Engineer: The target is the large ribosomal RNA subunit accumulation protein YceD, from Pseudomonadota: MLLNELPKYIQPVKLCRTAPLKGTQLSGDISLCNLNDLSQELKSQKNAVVSVSLNFSTDGEGICCIKGDLAVNLSLICQRCLQPMDYFLESSFQVSPVASDQEAQHLPSRYEPLLTHDGEISLAEWIAEEIHLALPLAPRHEPSCVSYDTKDEGDESGSNSPGSPFAKLADLK

The starting design is an 80-residue minibinder: QYYRNYPPQPVGPDITAQVLELYKDEDGNKYVRVRFEDGGQPITAEMRDDKFSIEAERPIPDKVRRIRLRYARRLIKQLQ

Structure prediction before any mutation:
Amino acid sequence: MLLNELPKYIQPVKLCRTAPLKGTQLSGDISLCNLNDLSQELKSQKNAVVSVSLNFSTDGEGICCIKGDLAVNLSLICQRCLQPMDYFLESSFQVSPVASDQEAQHLPSRYEPLLTHDGEISLAEWIAEEIHLALPLAPRHEPSCVSYDTKDEGDESGSNSPGSPFAKLADLK
Amino acid sequence: QYYRNYPPQPVGPDITAQVLELYKDEDGNKYVRVRFEDGGQPITAEMRDDKFSIEAERPIPDKVRRIRLRYARRLIKQLQ
């Protein structure tokens, strides 16, 4: 186990059962370049570092629980002006490991399902998923910025413009 | 309120998600419909009242299977 680094693979149920009342804590910093399954936009941010804190326990009903927090500074593309914007992404999540969609459907709503394979999960894949799940739907500069199309500034909830695409607009034409 | 046809956003390598519908009705029931694309192959998922269903003509890729329910639940939580 490397200091300040997290293991590549974990067995979440075993971790939850090792110290069910006290909990088992895993914390560390992960460079984005060491995560798996990142989108191209996130892969380009080689210097970004994710701080991760995970606590594995069992709740009063006997359900395995993982309480997690992550934080990372990202550069996202503003959907108003199409220029880079700094974004401090924070996510707090509460998940429970499940082996199947059937188990996920029976999980109490306070937990999100964390699907495992043979009781195992890749931490590098999971943390990448948590980052993607925490991304804002339409990131925009907090202060007003000059719109690429002035109509978009006043019509955020109804994207009527077919030309208001994702961060890859410049790559298309 | 009601959200529709948000631009697709990345949720993994070559995987995007597009919110087609996201709303809360007058009785407080919440609905989300999301289109996932993995390498340009669409998979539509929907969740109503925290009941999840998915419509696909082919086997769902593992990476989409891992995120679809969580993504839908996260979107539903954004409704106030």
């Amino acid at each position: 186990m490397l200091l300040n680094e997290l293991p590549k693979y974990i067995q979440p149920v075993k971790l939850c059962r090792t110290a069910p009342l006290k909990g088992t804590q895993l914390s560390g910093d992960i460079s984005l370049c060491n995560l798996n399954d990142l989108s191209q936009e996130l892969k380009s941010q080689k210097n970004a570092v994710v701080s991760v804190s995970l606590n594995f326990s069992t709740d009063g009903e006997g359900i395995c629980c993982i309480k997690g927090d992550l934080a990372v500074n990202l550069s996202l593309i503003c959907q108003r002006c199409l220029q880079p914007m700094d974004y401090f992404l924070e996510s707090s999540f509460q998940v429970s490991p499940v082996a199947s969609d059937q188990e996920a459907q029976h999980l109490p709503s306070r937990y999100e399902p964390l699907l495992t394979h043979d009781g195992e999960i890749s931490l590098a894949e999971w943390i990448a998923e948590e980052i993607h799940l925490a991304l804002p739907l339409a990131p925009r500069h907090e202060p007003s910025c000059v719109s690429y199309d002035t109509k978009d500034e006043g019509d955020e909830s109804g994207s009527n413009s077919p030309g208001s695409p994702f961060a890859k607009l410049a790559d298309l034409k | 309120q009601y959200y529709r046809n948000y631009p697709p956003q990345p949720v993994g390598p070559d995987i995007t998600a597009q919110v087609l519908e996201l709303y809360k009705d007058e009785d407080g029931n919440k609905y989300v419909r999301v289109r996932f694309e993995d390498g340009g192959q669409p998979i539509t998922a929907e969740m109503r009242d925290d009941k999840f269903s998915i419509e696909a003509e082919r086997p769902i890729p593992d990476k989409v299977r891992r995120i679809r329910l969580r993504y839908a639940r996260r979107l539903i939580k954004q409704l106030q």

How does it sit?

Analyst: All structures and outcomes here are computed predictions, not measurements. The binder's helix lays arginines and lysines against the target's acidic Asp37, Asp101, Glu112, Glu129 and Glu130. Nearer its N-terminus, binder Tyr6 and Gln9 rest against target Leu137.

Engineer: Would R74F/L75M make a stronger or weaker candidate?

Analyst: Far weaker, by prediction, with no reliable pose. Binder Arg74 forms salt bridges with target Glu112 and Glu130, which phenylalanine cannot make. Replacing the neighboring leucine, against target Leu137, may also matter.

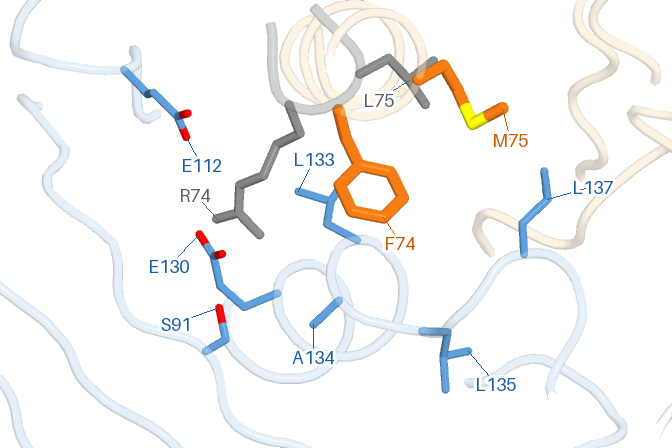
R74F/L75M, with old side chains gray, new ones orange and target residues blue, including Glu112, Glu130 and Leu137. Only one of the repeated predictions is pictured each time, with dashes for its possible hydrogen bonds; only those that persist from model to model count as bonds in the text.

Engineer: Can V11T/R65Q out-bind the starting design?

Analyst: No, it is predicted to fall short, and its placement is uncertain. Binder Val11 only grazes target His132, while Arg65 leans on target Leu115. Glutamine removes a positive charge facing an acidic surface, a plausible cost.

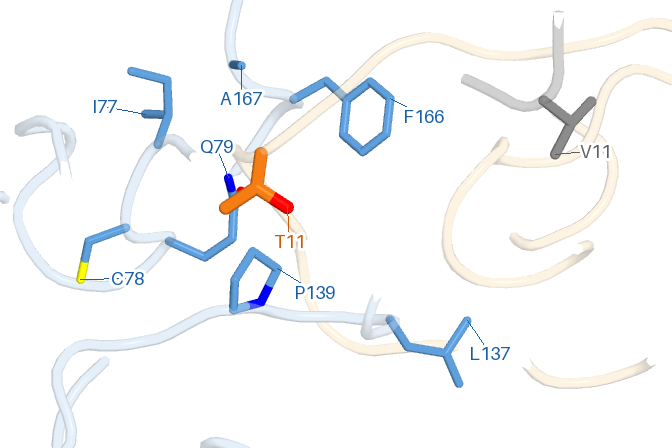
V11T overlaid on the earlier pose, with target Gln79, Leu137 and Pro139.

Engineer: Is P10W/I67E/R73F affinity-enhancing, affinity-reducing or neutral?

Analyst: Strongly affinity-reducing in the prediction, without a dependable pose. Binder Ile67 touches target Glu129, so glutamate there probably meets repulsion. Tryptophan adds bulk by target Ser39, and phenylalanine cannot donate arginine's hydrogen bond to target Tyr111's backbone.

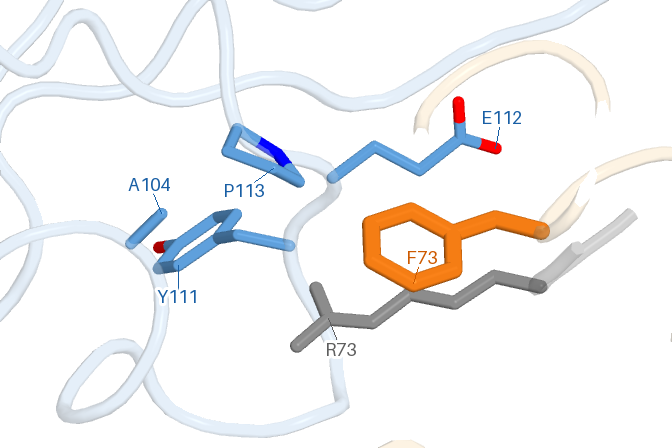
R73F overlaid on the earlier pose, with target Tyr111, Glu112 and Pro113.

Engineer: Would dropping P7F/D50F/R66L/R74Y mean missing a better binder?

Analyst: No, predicted binding collapses and no clear pose emerges. The loop positions have little target contact, but binder Arg66 and Arg74 pair with target Glu129, Glu112 and Glu130. Uncharged replacements cannot keep those bridges.

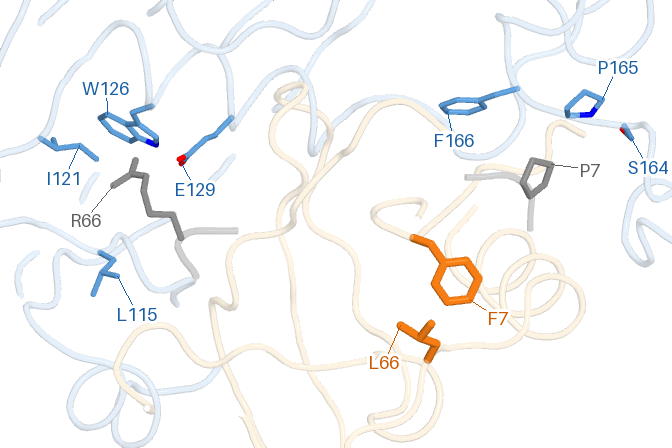
R66L and P7F overlaid on the earlier pose, with target Leu115, Glu129 and Phe166.

Engineer: Is Y6S/Q9K/R65Q/I67A stronger or weaker?

Analyst: Weaker, the prediction suggests. Binder Lys9 gains a hydrogen bond to target Leu135's backbone, but the shortened helix side chains leave target Leu115 and Glu129. The pose shifts, breaking bridges to target Asp37 and Asp101 and bringing binder Asp62 near the like-charged Asp101.

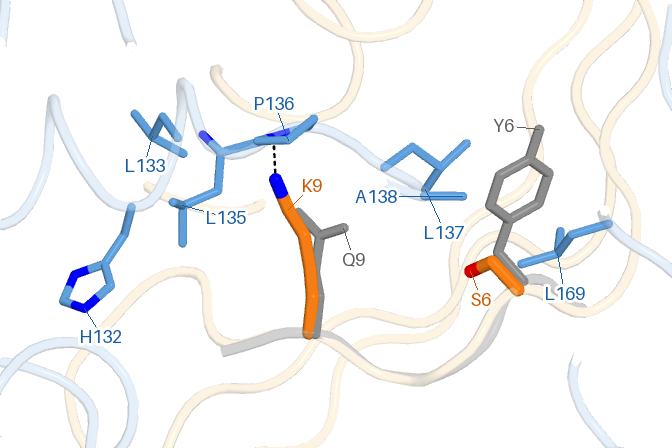
Q9K and Y6S, with target Leu135, Pro136 and Leu137.

Engineer: Can Q9R/S53E/R73M beat the starting design?

Analyst: Yes, it is predicted to, and becomes the best design so far. Binder Arg9 keeps glutamine's contact with target Leu137, reaches Pro139, hydrogen-bonds to Pro136's backbone and bridges to Glu41. That reach and charge probably help, though the substitutions come together. Binder Met73 trades the hydrogen bond to target Tyr111 for contact with Glu112, and binder Glu53 stays off the interface.

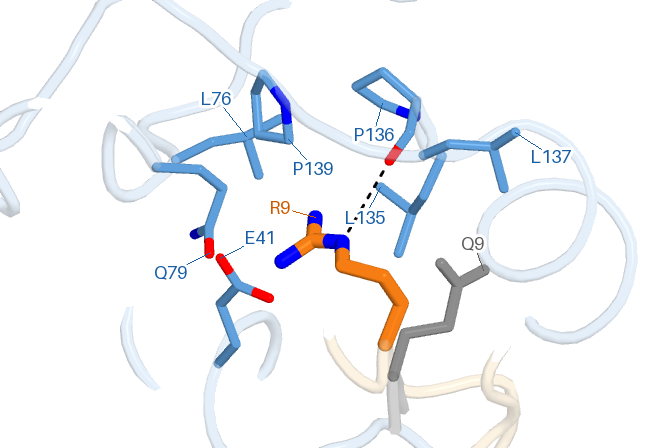
Q9R, with target Glu41, Pro136, Leu137 and Pro139.

Engineer: How would you classify Y6M/P10D/M73K/R74K?

Analyst: As sharply reducing predicted affinity, with no trustworthy pose. Lysine keeps binder Arg74's charge but may not span target Glu112 and Glu130 as arginine's broad tip does. Replacing binder Pro10 with an acid could equally be responsible.

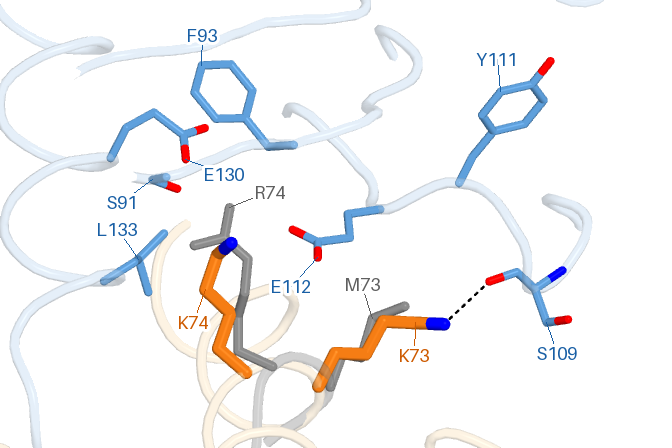
R74K and M73K, with target Glu112, Glu130 and Leu133.

Engineer: I'm tempted to drop Y6L/D62E. Would I miss anything?

Analyst: Yes, keep it; predicted binding improves, making this the best design so far. Binder Leu6 meets target Leu137 as tyrosine did, a reasonable hydrophobic pairing, and binder position 62 still has no lasting contact. The contacts don't explain the gain.

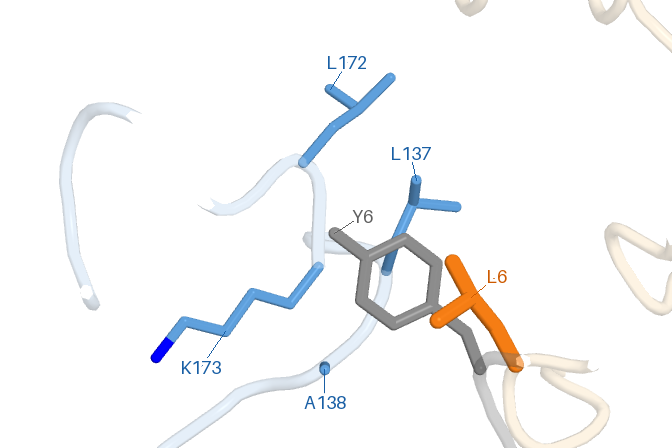
Y6L, with target Leu137 and Ala138.

Engineer: Would G12S/R48V be stronger or weaker?

Analyst: Weaker, as modelled. Binder Ser12 brushes target Asp37 and His132 much as glycine did, and strand position 48 is off the interface. The contacts offer little explanation.

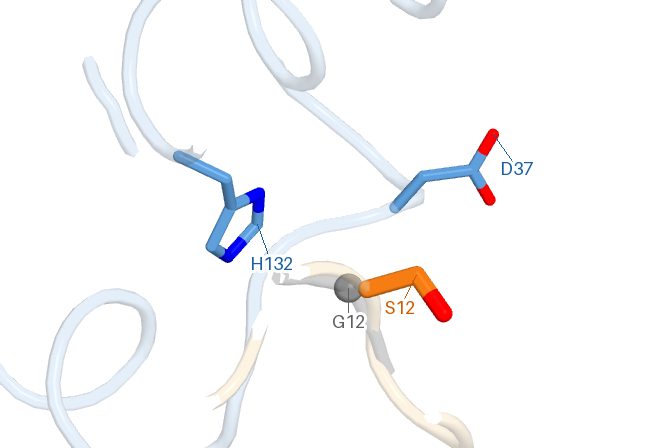
G12S, with target Asp37 and His132.

Engineer: Can Q1N/R9Q out-bind the best design so far?

Analyst: No, predicted binding is lower. Binder Gln9 touches target Leu137 and hydrogen-bonds to its backbone, but loses the Glu41 bridge and Pro139 contact. Since the binder's first residue makes no stable contact, this supports arginine's contribution.

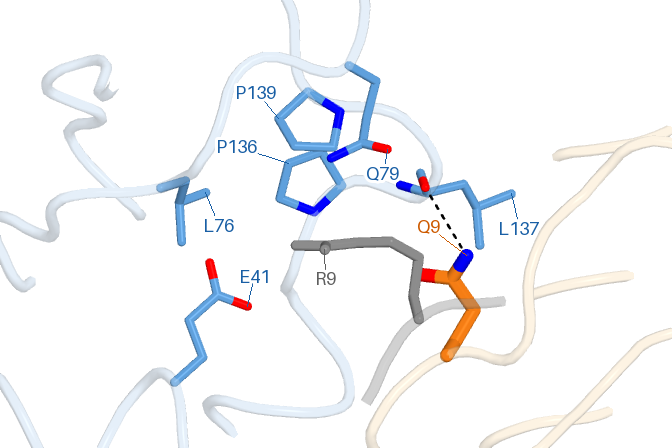
R9Q, with target Glu41, Leu137 and Pro139.

Engineer: Does P10F/Y71V/Q78F enhance affinity, reduce it or leave it alone?

Analyst: It greatly reduces predicted affinity, leaving the pose unresolved. Phenylalanine may crowd binder Pro10's spot beside target Ser39, while valine may be too short to replace binder Tyr71 against target Leu133.

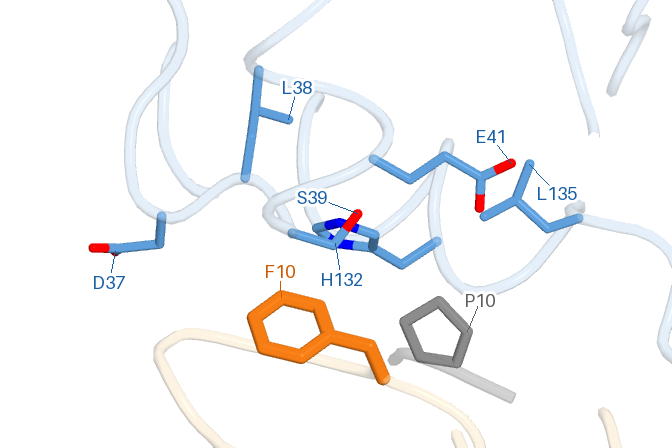
P10F, with target Asp37, Ser39 and His132.

Engineer: Would skipping V32A/E57D/L69I/K77R cost me a better binder?

Analyst: Yes, it is expected to bind better, and is now the best design so far. At the binder's helix end, Arg77 retains lysine's bridge to target Glu112 and adds a hydrogen bond to Ser109's backbone, a plausible but unisolated benefit. Binder Ile69 keeps leucine's contact with target Pro113. The other substitutions lie outside the interface.

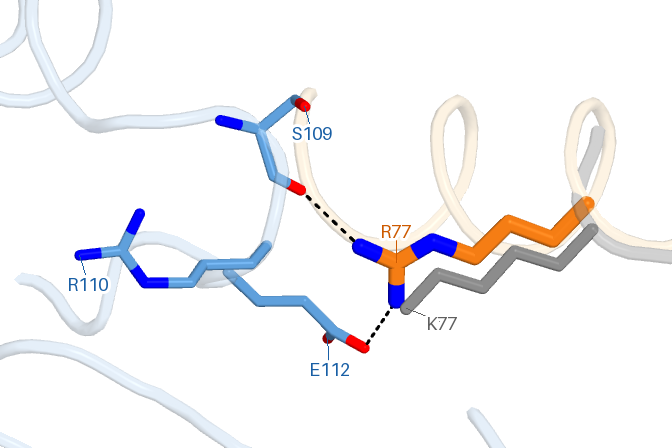
K77R, with target Ser109, Arg110 and Glu112.

Engineer: Is L6V/E62L/K63R/M73D a stronger or weaker candidate?

Analyst: Much weaker in the prediction, with no convincing pose. Binder Met73 lies against target Glu112, where aspartate would likely be repelled. K63R preserves the charge facing target Asp37, though its own effect is unknown.

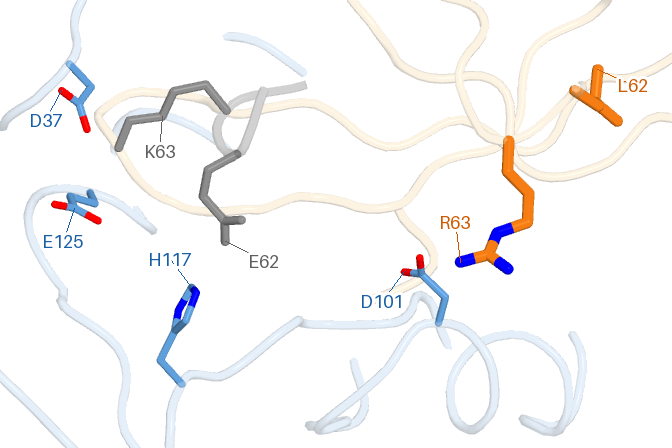
K63R and E62L overlaid on the earlier pose, with target Asp37 and Asp101.

Engineer: Can E26K/M47R/E55S outdo the best design so far?

Analyst: No, it is predicted to fall far short. None of these positions holds a target contact before or after, yet binder Arg9 loses its bridge to target Glu41. The effect seems indirect, and the contacts don't account for its size.

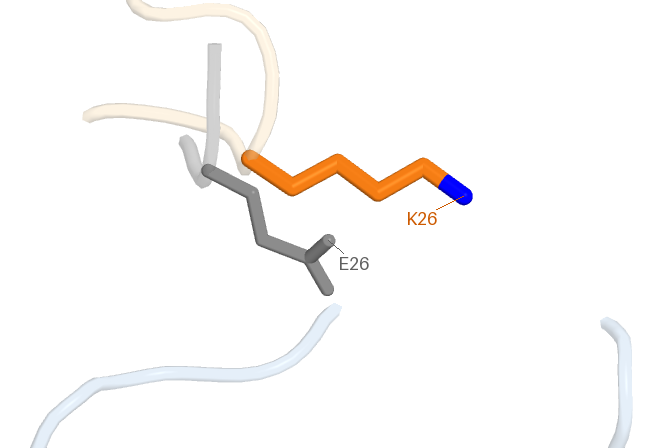
E26K, with no target residue close enough to draw.

Engineer: Where does P10A/G12S/R66S fall on affinity?

Analyst: Heavily affinity-reducing, as computed. Binder Ser66 loses arginine's bridge to target Glu129 and hydrogen bond to Leu115's backbone, and binder Ala10 only skims target Ser39. The pose moves. Binder Arg70 picks up target Glu129, but binder Lys63 leaves target Asp37.

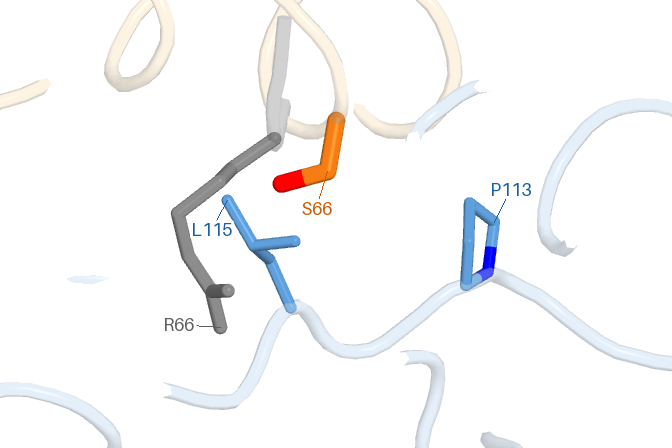
R66S, with the old binder overlaid on the new pose, beside target Pro113 and Leu115.

Engineer: Would I lose a better binder by discarding P13H/E62K/R65G/R77A?

Analyst: No, predicted binding drops steeply, with no settled pose. The binder's arginines bridging target Asp101 and Glu112 are removed, as is its proline against target Asp37. Glycine may also loosen the helix.

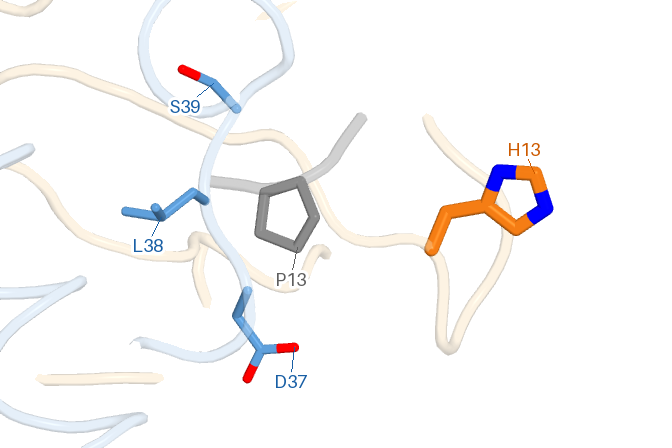
P13H overlaid on the earlier pose, with target Asp37, Leu38 and Ser39.

Engineer: Would G12S/F52L bind more strongly or more weakly?

Analyst: Far more weakly, by prediction. Binder Ser12 just grazes target Asp37, and strand position 52 stays clear, yet binder Arg9 loses target Glu41 and Pro139. Every round with G12S fares worse, so glycine may suit this strand's shape, though it never changes alone.

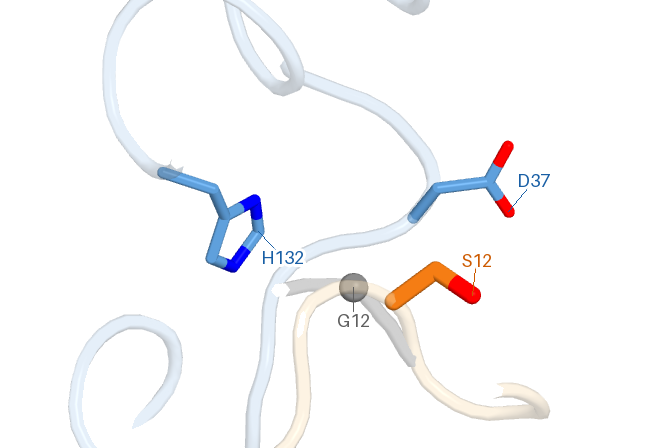
G12S, with target Asp37 and His132.

Engineer: Which design comes out best overall?

Analyst: The one combining Q9R/S53E/R73M, Y6L/D62E and V32A/E57D/L69I/K77R. It is predicted to bind far better than the start, with a confidently modelled interface: QYYRNLPPRPVGPDITAQVLELYKDEDGNKYARVRFEDGGQPITAEMRDDKFEIEADRPIPEKVRRIRIRYAMRLIRQLQ

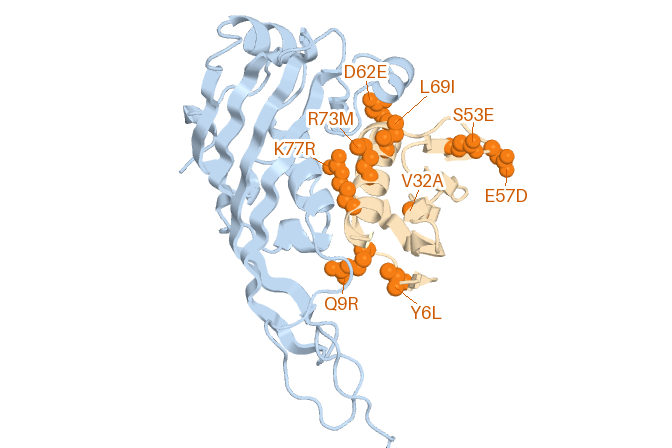
The final complex, with the target pale blue, the binder pale orange and the substituted side chains as orange spheres.

Engineer: So what does this target want?

Analyst: The predictions favor a positively charged helix face. Binder Lys63 meets target Asp37, Arg65 and Arg68 meet Asp101, Arg66 meets Glu129, Arg70 and Arg74 span Glu112 and Glu130, and Arg77 adds to Glu112. Among them, the binder's hydrophobic Ile69, Tyr71 and Leu75 cover target Pro113, Leu133 and Leu137. On the binder's strand, they favor arginine at 9 to reach target Glu41, proline at 10 and glycine at 12.

They disfavor removing the bridging arginines, putting acids at binder positions 67 or 73, and adding bulk at 10, though that evidence comes from combined substitutions. Even changes away from the interface can lower predicted binding.